# Tuning a helical minibinder against acyl-protein thioesterase 1

The starting design was a 77-residue minibinder that laid its first helix across acyl-protein thioesterase 1 from *Kluyveromyces lactis*, with support from its third helix.

Target sequence: MPLNAVRVASKAQPAKNVILVFHGLGDSGSGWSFLAEYLQRSPAFAHTRFVFPNAPNMRIDANGGMSMPAWFNIYDWANPDARVDVEGIKSSLKVINSFIQEQIDDGISPENIILGGFSQGAALTLASTVTSPYKLGGFFALSGFCRLKKEDLDSIAENKNKDTPVFHGHGDQDPIIPIQYGSDAKKFFEKYFHLSDYDFKSYRGMAHSTSLEEMQDLVQFLSKALKL

Starting binder: SDEEEQAMFRLGRLPNYYNIVKGAYLYAKARGKVSEEVERKMNKAAELYKRARENGASVERLKEIGELLYKVWRRVR

This is the structural model for those sequences.
């Protein structure tokens, strides 16, 4: 069974790089295809392929059991002590690994693969900095967070990406994921897993969204990480 | 243009934000915890959201949708 994703071929052949992007709760791979359109305006990204995986539908307890595309369950939006769907997160981390392996099997060097995500997908991306069995070219987390404890990650840690660059952008007016949860995630990964190249940027006035300023910073990050 | 790119970036994230707020709203409504004012705001947000998804929208209209969603979210989360 082929992995479920929206796929955008590189403008020029062969593809040399891949950017994998995991969407947030209730969204889809097609909701992120704009990133390929934006980046492909630059000849620097002509040999870059894009993959935007689609999450399966899942009942979300914090939304009264409403079914929507999701990587893991959310039990309560407001309570910082709420249950965390650790098993759902671990299951989705295996899905991320399958997408990366697919690209490696298709001839892409792991160092030429960038893993990114938004919101719930960014939380997976950040966890992958610890758990990925591949040394990747870079990670980006947009409005990301970490609700896992150190012990949730210890048994599945691979620690192959301590020096791999991380870009983490977050809006200071985010009403869904308060920016403190983003800055706390940076502290958590630096303290417990010793990530050495973790850039956290705040975007004034940005809510649970992206912005032109953030995307311009992301382009600079991607160019550097992929040596373009 | 900058305006087109800003609209693209806002519109692209809108489904995530919209569905989070809509889900919380429906949950609160089922429990009888939604005022008429909140319901009107959610209905307007849904109408504007549908049109934005079908036809695109200006940065100003996308900000308006975001403001409505925020006002609902603060009441239902």
């Amino acid at each position: 069974m082929p992995l479920n994703a929206v796929r955008v071929a590189s403008k020029a052949q062969p593809a040399k790089n891949v950017i994998l992007v995991f969407h947030g709760l209730g969204d889809s791979g097609s909701g992120w295809s704009f990133l390929a359109e934006y980046l492909q305006r630059s000849p620097a990204f002509a040999h870059t392929r894009f993959v935007f995986p689609n999450a399966p539908n899942m009942r979300i307890d914090a939304n009264g059991g409403m079914s929507m595309p999701a990587w893991f369950n959310i039990y309560d939006w407001a309570n910082p002590d709420a249950r965390v769907d650790v098993e759902g997160i671990k299951s989705s981390l295996k899905v991320i690994n399958s997408f990366i392996q697919e690209q490696i099997d298709d001839g892409i060097s792991p160092e030429n693969i960038i893993l990114g995500g938004f919101s719930q997908g960014a939380a997976l991306t950040l966890a992958s900095t610890v758990t990925s069995p591949y040394k990747l070219g870079g990670f980006f987390a947009l409005s990301g967070f970490c609700r896992l404890k150190k012990e949730d990650l210890d048994s599945i840690a691979e620690n192959k990406n301590k020096d791999t660059p991380v870009f983490h952008g977050h809006g200071d007016q985010d009403p869904i994921i308060p920016i403190q949860y983003g800055s706390d995630a940076k502290k958590f990964f630096e303290k417990y897993f010793h990530l050495s190249d973790y850039d956290f940027k705040s975007y004034r006035g940005m809510a649970h969204s992206t912005s032109l300023e953030e995307m311009q910073d992301l382009v600079q990050f991607l160019s550097k990480a992929l040596k373009l | 243009s900058d305006e087109e790119e800003q609209a693209m970036f806002r519109l692209g994230r809108l489904p995530n934000y919209y569905n989070i707020v809509k889900g919380a709203y429906l949950y609160a409504k089922a429990r009888g915890k939604v005022s008429e004012e909140v319901e009107r705001k959610m209905n307007k947000a849904a109408e504007l959201y549908k049109r934005a998804r079908e036809n695109g929208a200006s940065v100003e209209r996308l900000k308006e949708i975001g403001e409505l969603l925020y006002k609902v979210w603060r009441r239902v989360r």

Early in helix 1, the binder's Phe9 sat among the target's Phe34, Tyr38, Leu212 and Met215, while Glu5 formed a salt bridge with target Arg41. Farther along, binder Arg13 and Asn16 reached target Phe118, and Ile20 met target Leu25, Trp77 and Ile176. From helix 3, Tyr70 and Trp73 rested against target Pro175.

All structures and binding outcomes here were predicted by computer rather than measured. Each candidate was compared with the parent sequence, meaning the best design up to that point.

## 1. E5D + Y17A

E5D + Y17A was predicted to leave binding about the same, so the parent sequence stayed. In helix 1, the shorter Asp5 kept the salt bridge to target Arg41 but no longer reached Leu212. Ala17 gave up most of the tyrosine's contact with target Pro175 and Ile176, suggesting that this ring was dispensable.

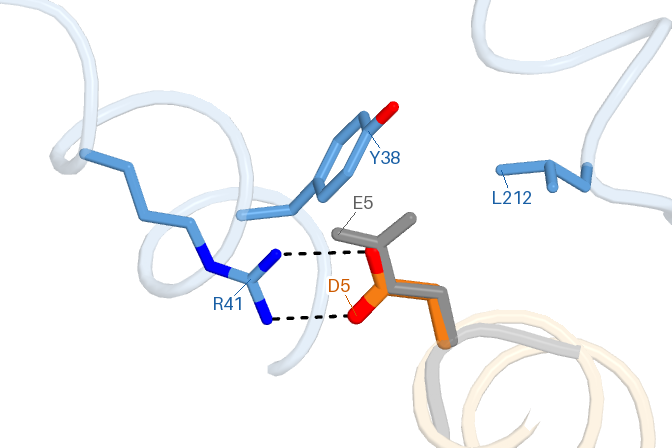
E5D near target Tyr38, Arg41 and Leu212, with the old side chain gray, the new one orange and target residues blue. In every panel, a dashed line is a polar contact in that particular model; the text goes by what most predictions agree on, which may be fewer bonds.

## 2. G12A + L26K

Predicted binding hardly moved with G12A + L26K, and neither edit was kept. Both firmed up marginal helix 1 contacts, Ala12 against target Phe34 and Lys26 against target Met66. Losses elsewhere, including binder Met8's contact with target Phe34, may have offset these gains.

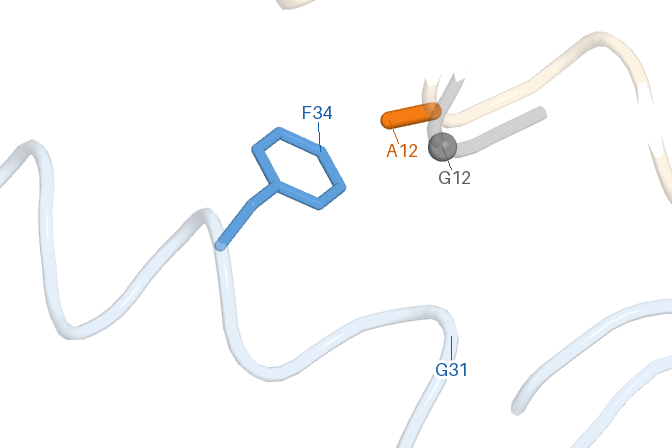
G12A beside target Gly31 and Phe34.

## 3. Y17F + I20F

Y17F + I20F was predicted to diminish binding sharply and was dropped. In the parent sequence, these helix 1 positions together faced target Leu25, Trp77, Pro175 and Ile176. The candidate could not be placed reliably, so its contacts are unknown. One possibility is that a rigid ring did not fit the space occupied by binder Ile20.

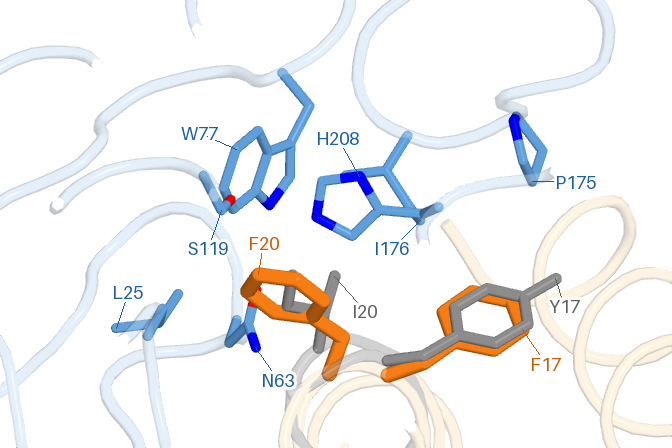
I20F and Y17F with target residues including Leu25, Trp77, Pro175 and Ile176.

## 4. N19Y + W73F

Together, N19Y + W73F were predicted to diminish binding greatly, leaving the parent sequence in place. Tyr19 in helix 1 lost the hydrogen bond to the backbone of target Gly26 and only grazed its surroundings. Phe73 in helix 3 kept the tryptophan's nonpolar partners but could not donate its hydrogen bond to target Pro175. Poor accommodation of the bulky tyrosine is plausible, though the contacts do not explain so large a drop.

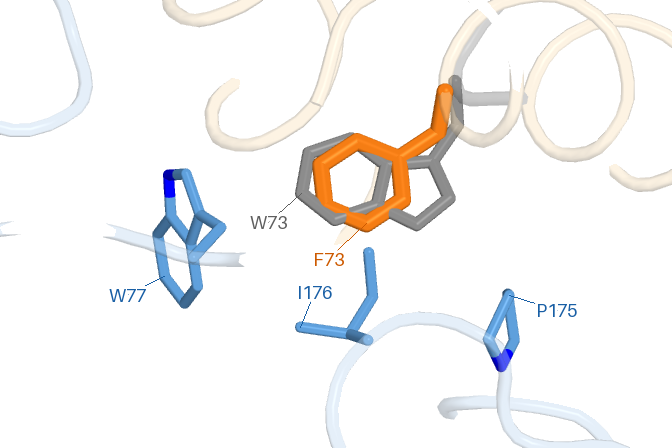
W73F beside target Trp77, Pro175 and Ile176.

## 5. E5D + R74E

E5D + R74E was predicted to boost binding and became the parent sequence. Asp5 retained only the salt bridge to target Arg41, while binder Gln6 gained a hydrogen bond to the backbone of target Leu212. Position 74 in helix 3 had no lasting target contact before or after. Its charge reversal may have acted at a distance, but neither edit was tested alone.

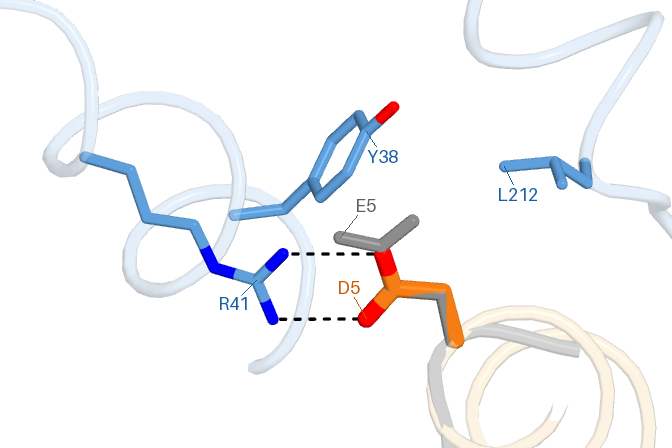
E5D with target Tyr38, Arg41 and Leu212.

## 6. R13N + I20Q

The pair R13N + I20Q was predicted to diminish binding and was set aside. Asn13 exchanged the arginine's broad contacts, including a salt bridge to target Asp27, for hydrogen bonds to target Ser209 and Thr210. Gln20 bonded to target His208 but lost Ile176. Putting a polar amide into the greasy setting of binder Ile20 may have been costly.

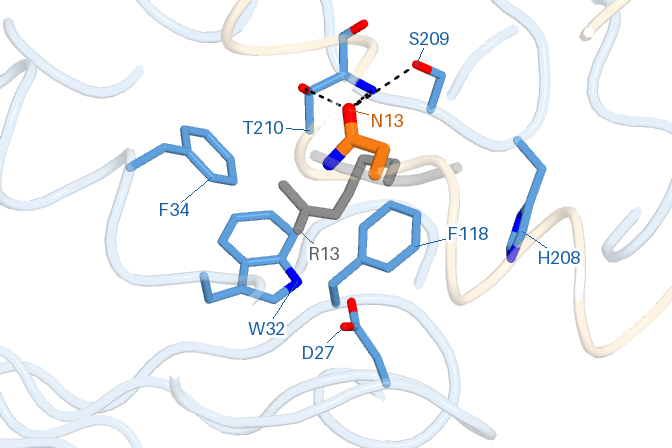
R13N among target residues including Asp27, Phe118, Ser209 and Thr210.

## 7. F9V + N19M

F9V + N19M made little difference to predicted binding and was not retained. The smaller Val9 lost target Phe34, Tyr38 and Leu212 but kept Met215 and the backbone hydrogen bond to Thr210. Flexible Met19 lay against target Gly26 and Met68, perhaps making up for the hydrogen bond it surrendered.

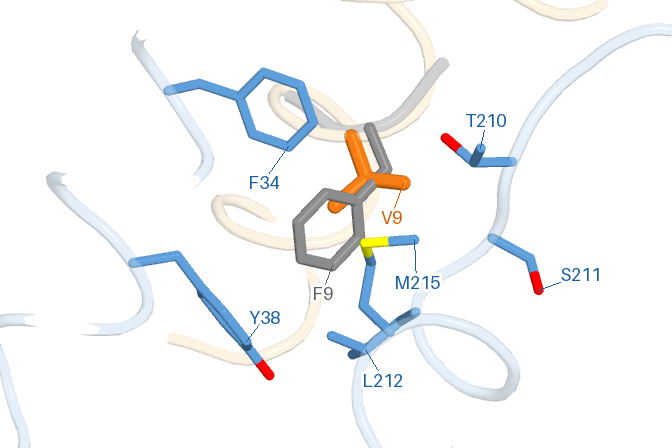
F9V facing target residues including Phe34, Tyr38, Leu212 and Met215.

## 8. R10M + G66Q

A boost in binding was predicted for R10M + G66Q, and both edits were carried forward. Met10 in helix 1 only brushed target Ser209 and Thr210, as the arginine had. In helix 3, Gln66 formed a hydrogen bond to target Ser209 where glycine had offered no stable contact. The new bond, the removal of a positive charge, or both could have helped.

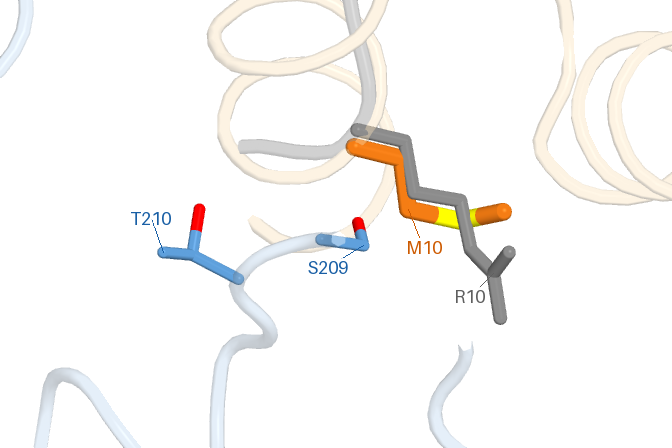
R10M near target Ser209 and Thr210.

## 9. P15Y + Y27N

P15Y + Y27N was predicted to diminish binding, so the parent sequence stood. Tyr15 gained contact with target Gly26 and Asp27, but the shorter Asn27 largely withdrew from the target loop at Asn63 and Gly64. Binder Asn19 and Ala24 also lost hydrogen bonds, hinting that this stretch of helix 1 sat less snugly.

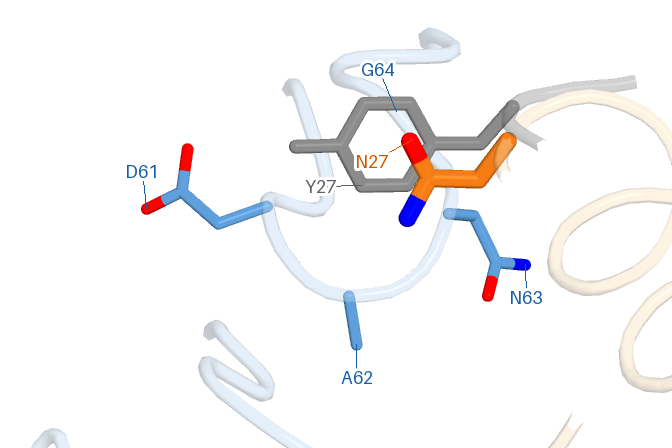
Y27N beside target Asp61, Ala62, Asn63 and Gly64.

## 10. G12L + R13W

Binding was predicted to diminish with G12L + R13W, and the pair was discarded. Leu12 engaged target Trp32, while Trp13 kept target Phe118, Ser209 and Thr210 but lost the arginine's other partners. Binder Asp2 and Gln6 also lost interactions with target Leu212, so two bulky neighbours may have displaced the helix.

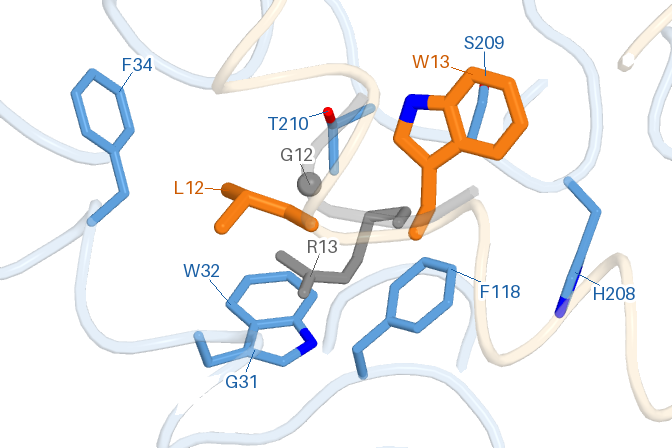
R13W and G12L with target residues including Trp32, Phe118, Ser209 and Thr210.

## 11. F9Y + R77V

With F9Y + R77V, predicted binding held level, and the parent sequence was unchanged. Tyr9 reproduced the phenylalanine's contacts, its hydroxyl adding no new bond. At the binder's tail, Val77 settled against target Trp77 and Ala78 without evident benefit.

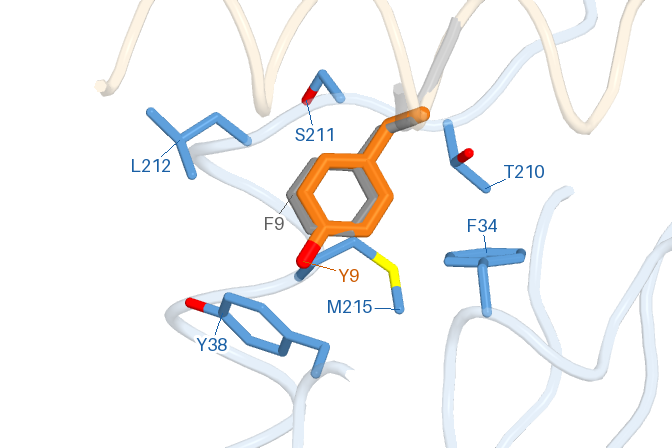
F9Y among target residues including Phe34, Tyr38, Leu212 and Met215.

## 12. R13S + R51E

R13S + R51E was predicted to boost binding slightly and became the parent sequence. Ser13 gave up the salt bridge to target Asp27 but hydrogen-bonded to Ser209 and Thr210, a sensible match between a small hydroxyl and a polar loop. Binder Asn16 also gained a bond to target Ser119. Position 51 in helix 2 made no persistent target contact either way, though its charge reversal may have contributed.

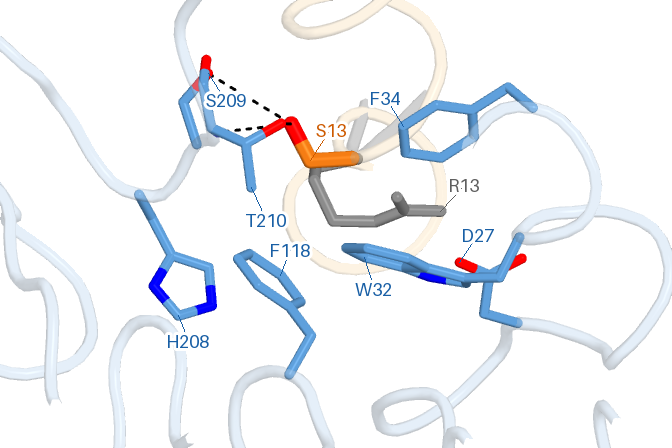
R13S with target residues including Asp27, Phe118, Ser209 and Thr210.

## 13. D5E + G12V

No real change in binding was predicted for D5E + G12V, which was not adopted. Glu5 regained target Tyr38 and Leu212, and Val12 met target Trp32 and Phe34. This added nonpolar contact may have been balanced by losses such as binder Ser13's bond to the side chain of target Thr210.

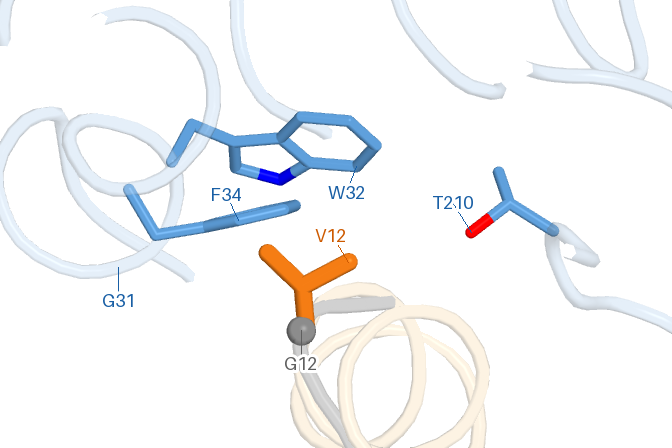
G12V beside target Gly31, Trp32, Phe34 and Thr210.

## 14. Q6Y + Y70K

Q6Y + Y70K left predicted binding much as it was, and the parent sequence stayed. Tyr6 lay against target Leu212 instead of hydrogen-bonding to its backbone. In helix 3, Lys70 still touched target Pro175, suggesting that its hydrocarbon stem could stand in for a ring.

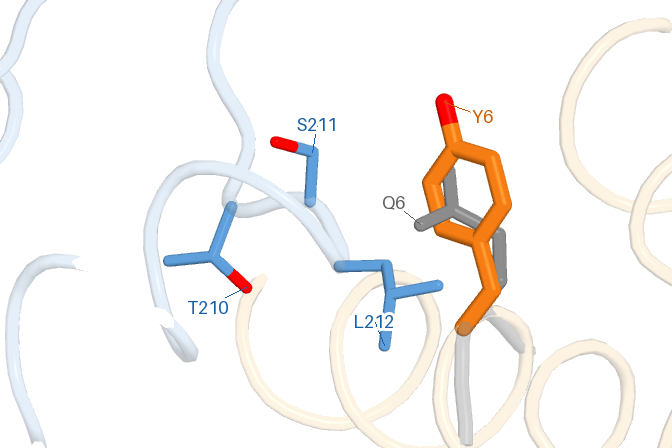
Q6Y near target Thr210, Ser211 and Leu212.

## 15. Y17N + Y70L

The edits Y17N + Y70L were predicted to be roughly neutral for binding and were not kept. Asn17 lost target Pro175 and Ile176 but retained His208, while Leu70 preserved contact with target Pro175. Neither binder position appeared to need an aromatic side chain.

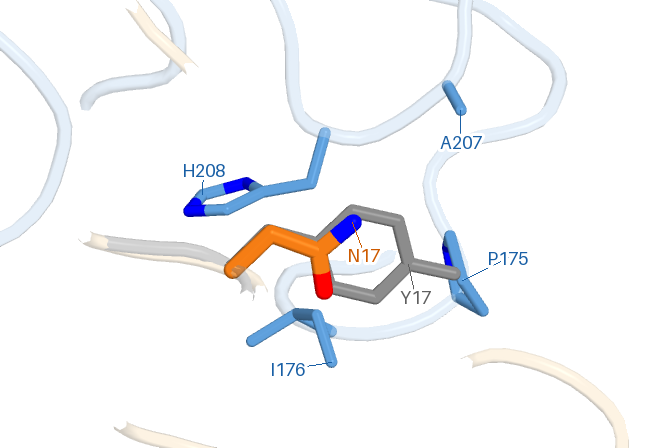
Y17N with target Pro175, Ile176, Ala207 and His208.

## 16. Q6N + Y17F

Q6N + Y17F roughly matched the parent sequence in predicted binding and did not replace it. Asn6 kept the hydrogen bond to the backbone of target Leu212, and Phe17 kept all the tyrosine's partners. This tolerance points toward I20F as the likelier problem in candidate 3, although the parent sequence differed.

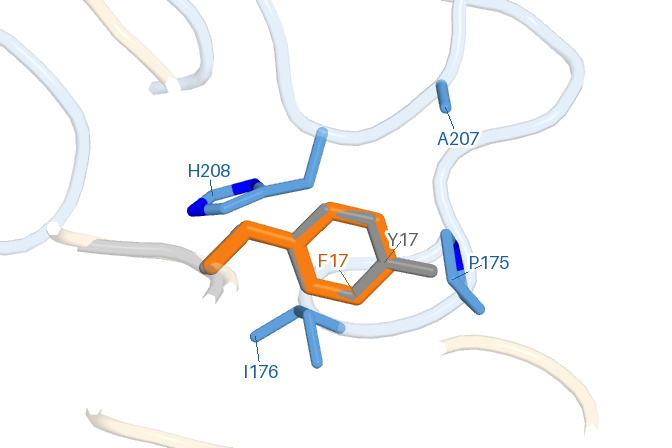
Y17F beside target Pro175, Ile176, Ala207 and His208.

## 17. N16S + W73L

Predicted binding stayed about level after N16S + W73L, so neither edit was carried forward. Ser16 held the bond to the backbone of target Leu25 but lost those to Ser119 and His208. Leu73 retained only nonpolar contact with target Pro175. Binder Arg77 picked up a bond to that proline's backbone, which may have partly compensated.

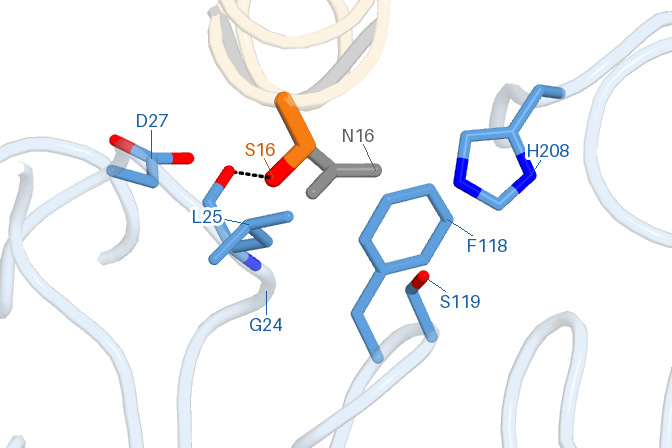
N16S among target residues including Leu25, Phe118, Ser119 and His208.

## 18. F9V + Y17F

F9V + Y17F was predicted to have little effect on binding, and the parent sequence remained. Val9 covered less surface but still met target Phe34, Ser211 and Met215 and kept its backbone bond to Thr210. Binder Asp5 took up contact with target Tyr38 and Leu212, possibly filling in, while Phe17 again preserved the tyrosine's contacts.

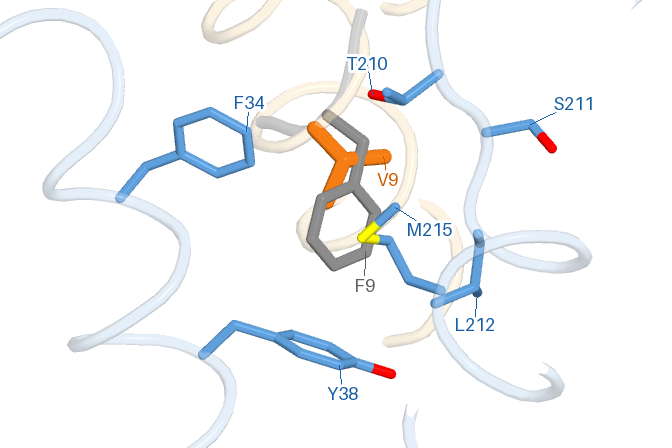
F9V with target residues including Phe34, Thr210, Ser211 and Met215.

## The resulting design

Candidate 12 was the best overall. It carried E5D + R10M + R13S + R51E + G66Q + R74E, and was predicted to bind far better than the start, with a confidently modelled interface.

Final binder: SDEEDQAMFMLGSLPNYYNIVKGAYLYAKARGKVSEEVERKMNKAAELYKEARENGASVERLKEIQELLYKVWERVR

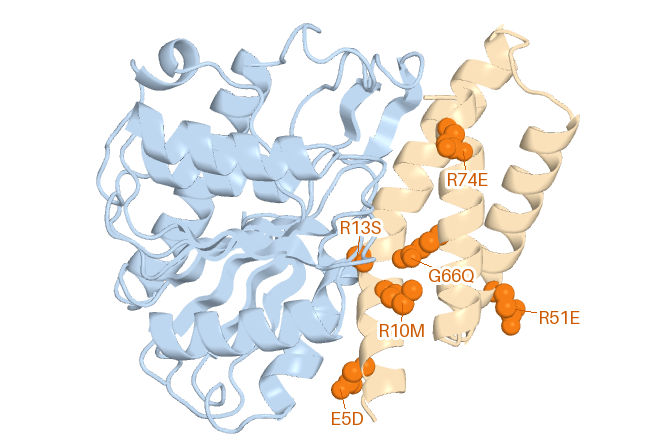
The whole final complex, with the target pale blue, the binder pale orange and side chains that differ from the start as orange spheres.

## What this target wants

The predictions favored a first helix combining nonpolar anchors with short polar side chains. Binder position 9 took Phe, Tyr or Val against the target patch around Phe34 and Met215. Ile20 appeared more demanding in its site by target Leu25, Trp77 and Ile176, since both candidates that replaced it fared worse.

The favored polar contacts were an acid at binder position 5 for target Arg41, Ser13 and Gln66 for the target's Ser209 loop, and Asn or Ser at position 16 for the backbone of target Leu25. Binder Tyr17, Tyr70 and Trp73 covered target Pro175, but each could be replaced in at least one pairing. Every accepted pair also removed an arginine, which hints at a preference for a less positive binder, although arginine removal did not always help.

The predictions argued against an aromatic or polar residue at binder position 20, bulky residues at 12 and 13 together, and the pairs N19Y + W73F and P15Y + Y27N. Because all edits came in pairs, these preferences are firmer for the combinations than for any single side chain.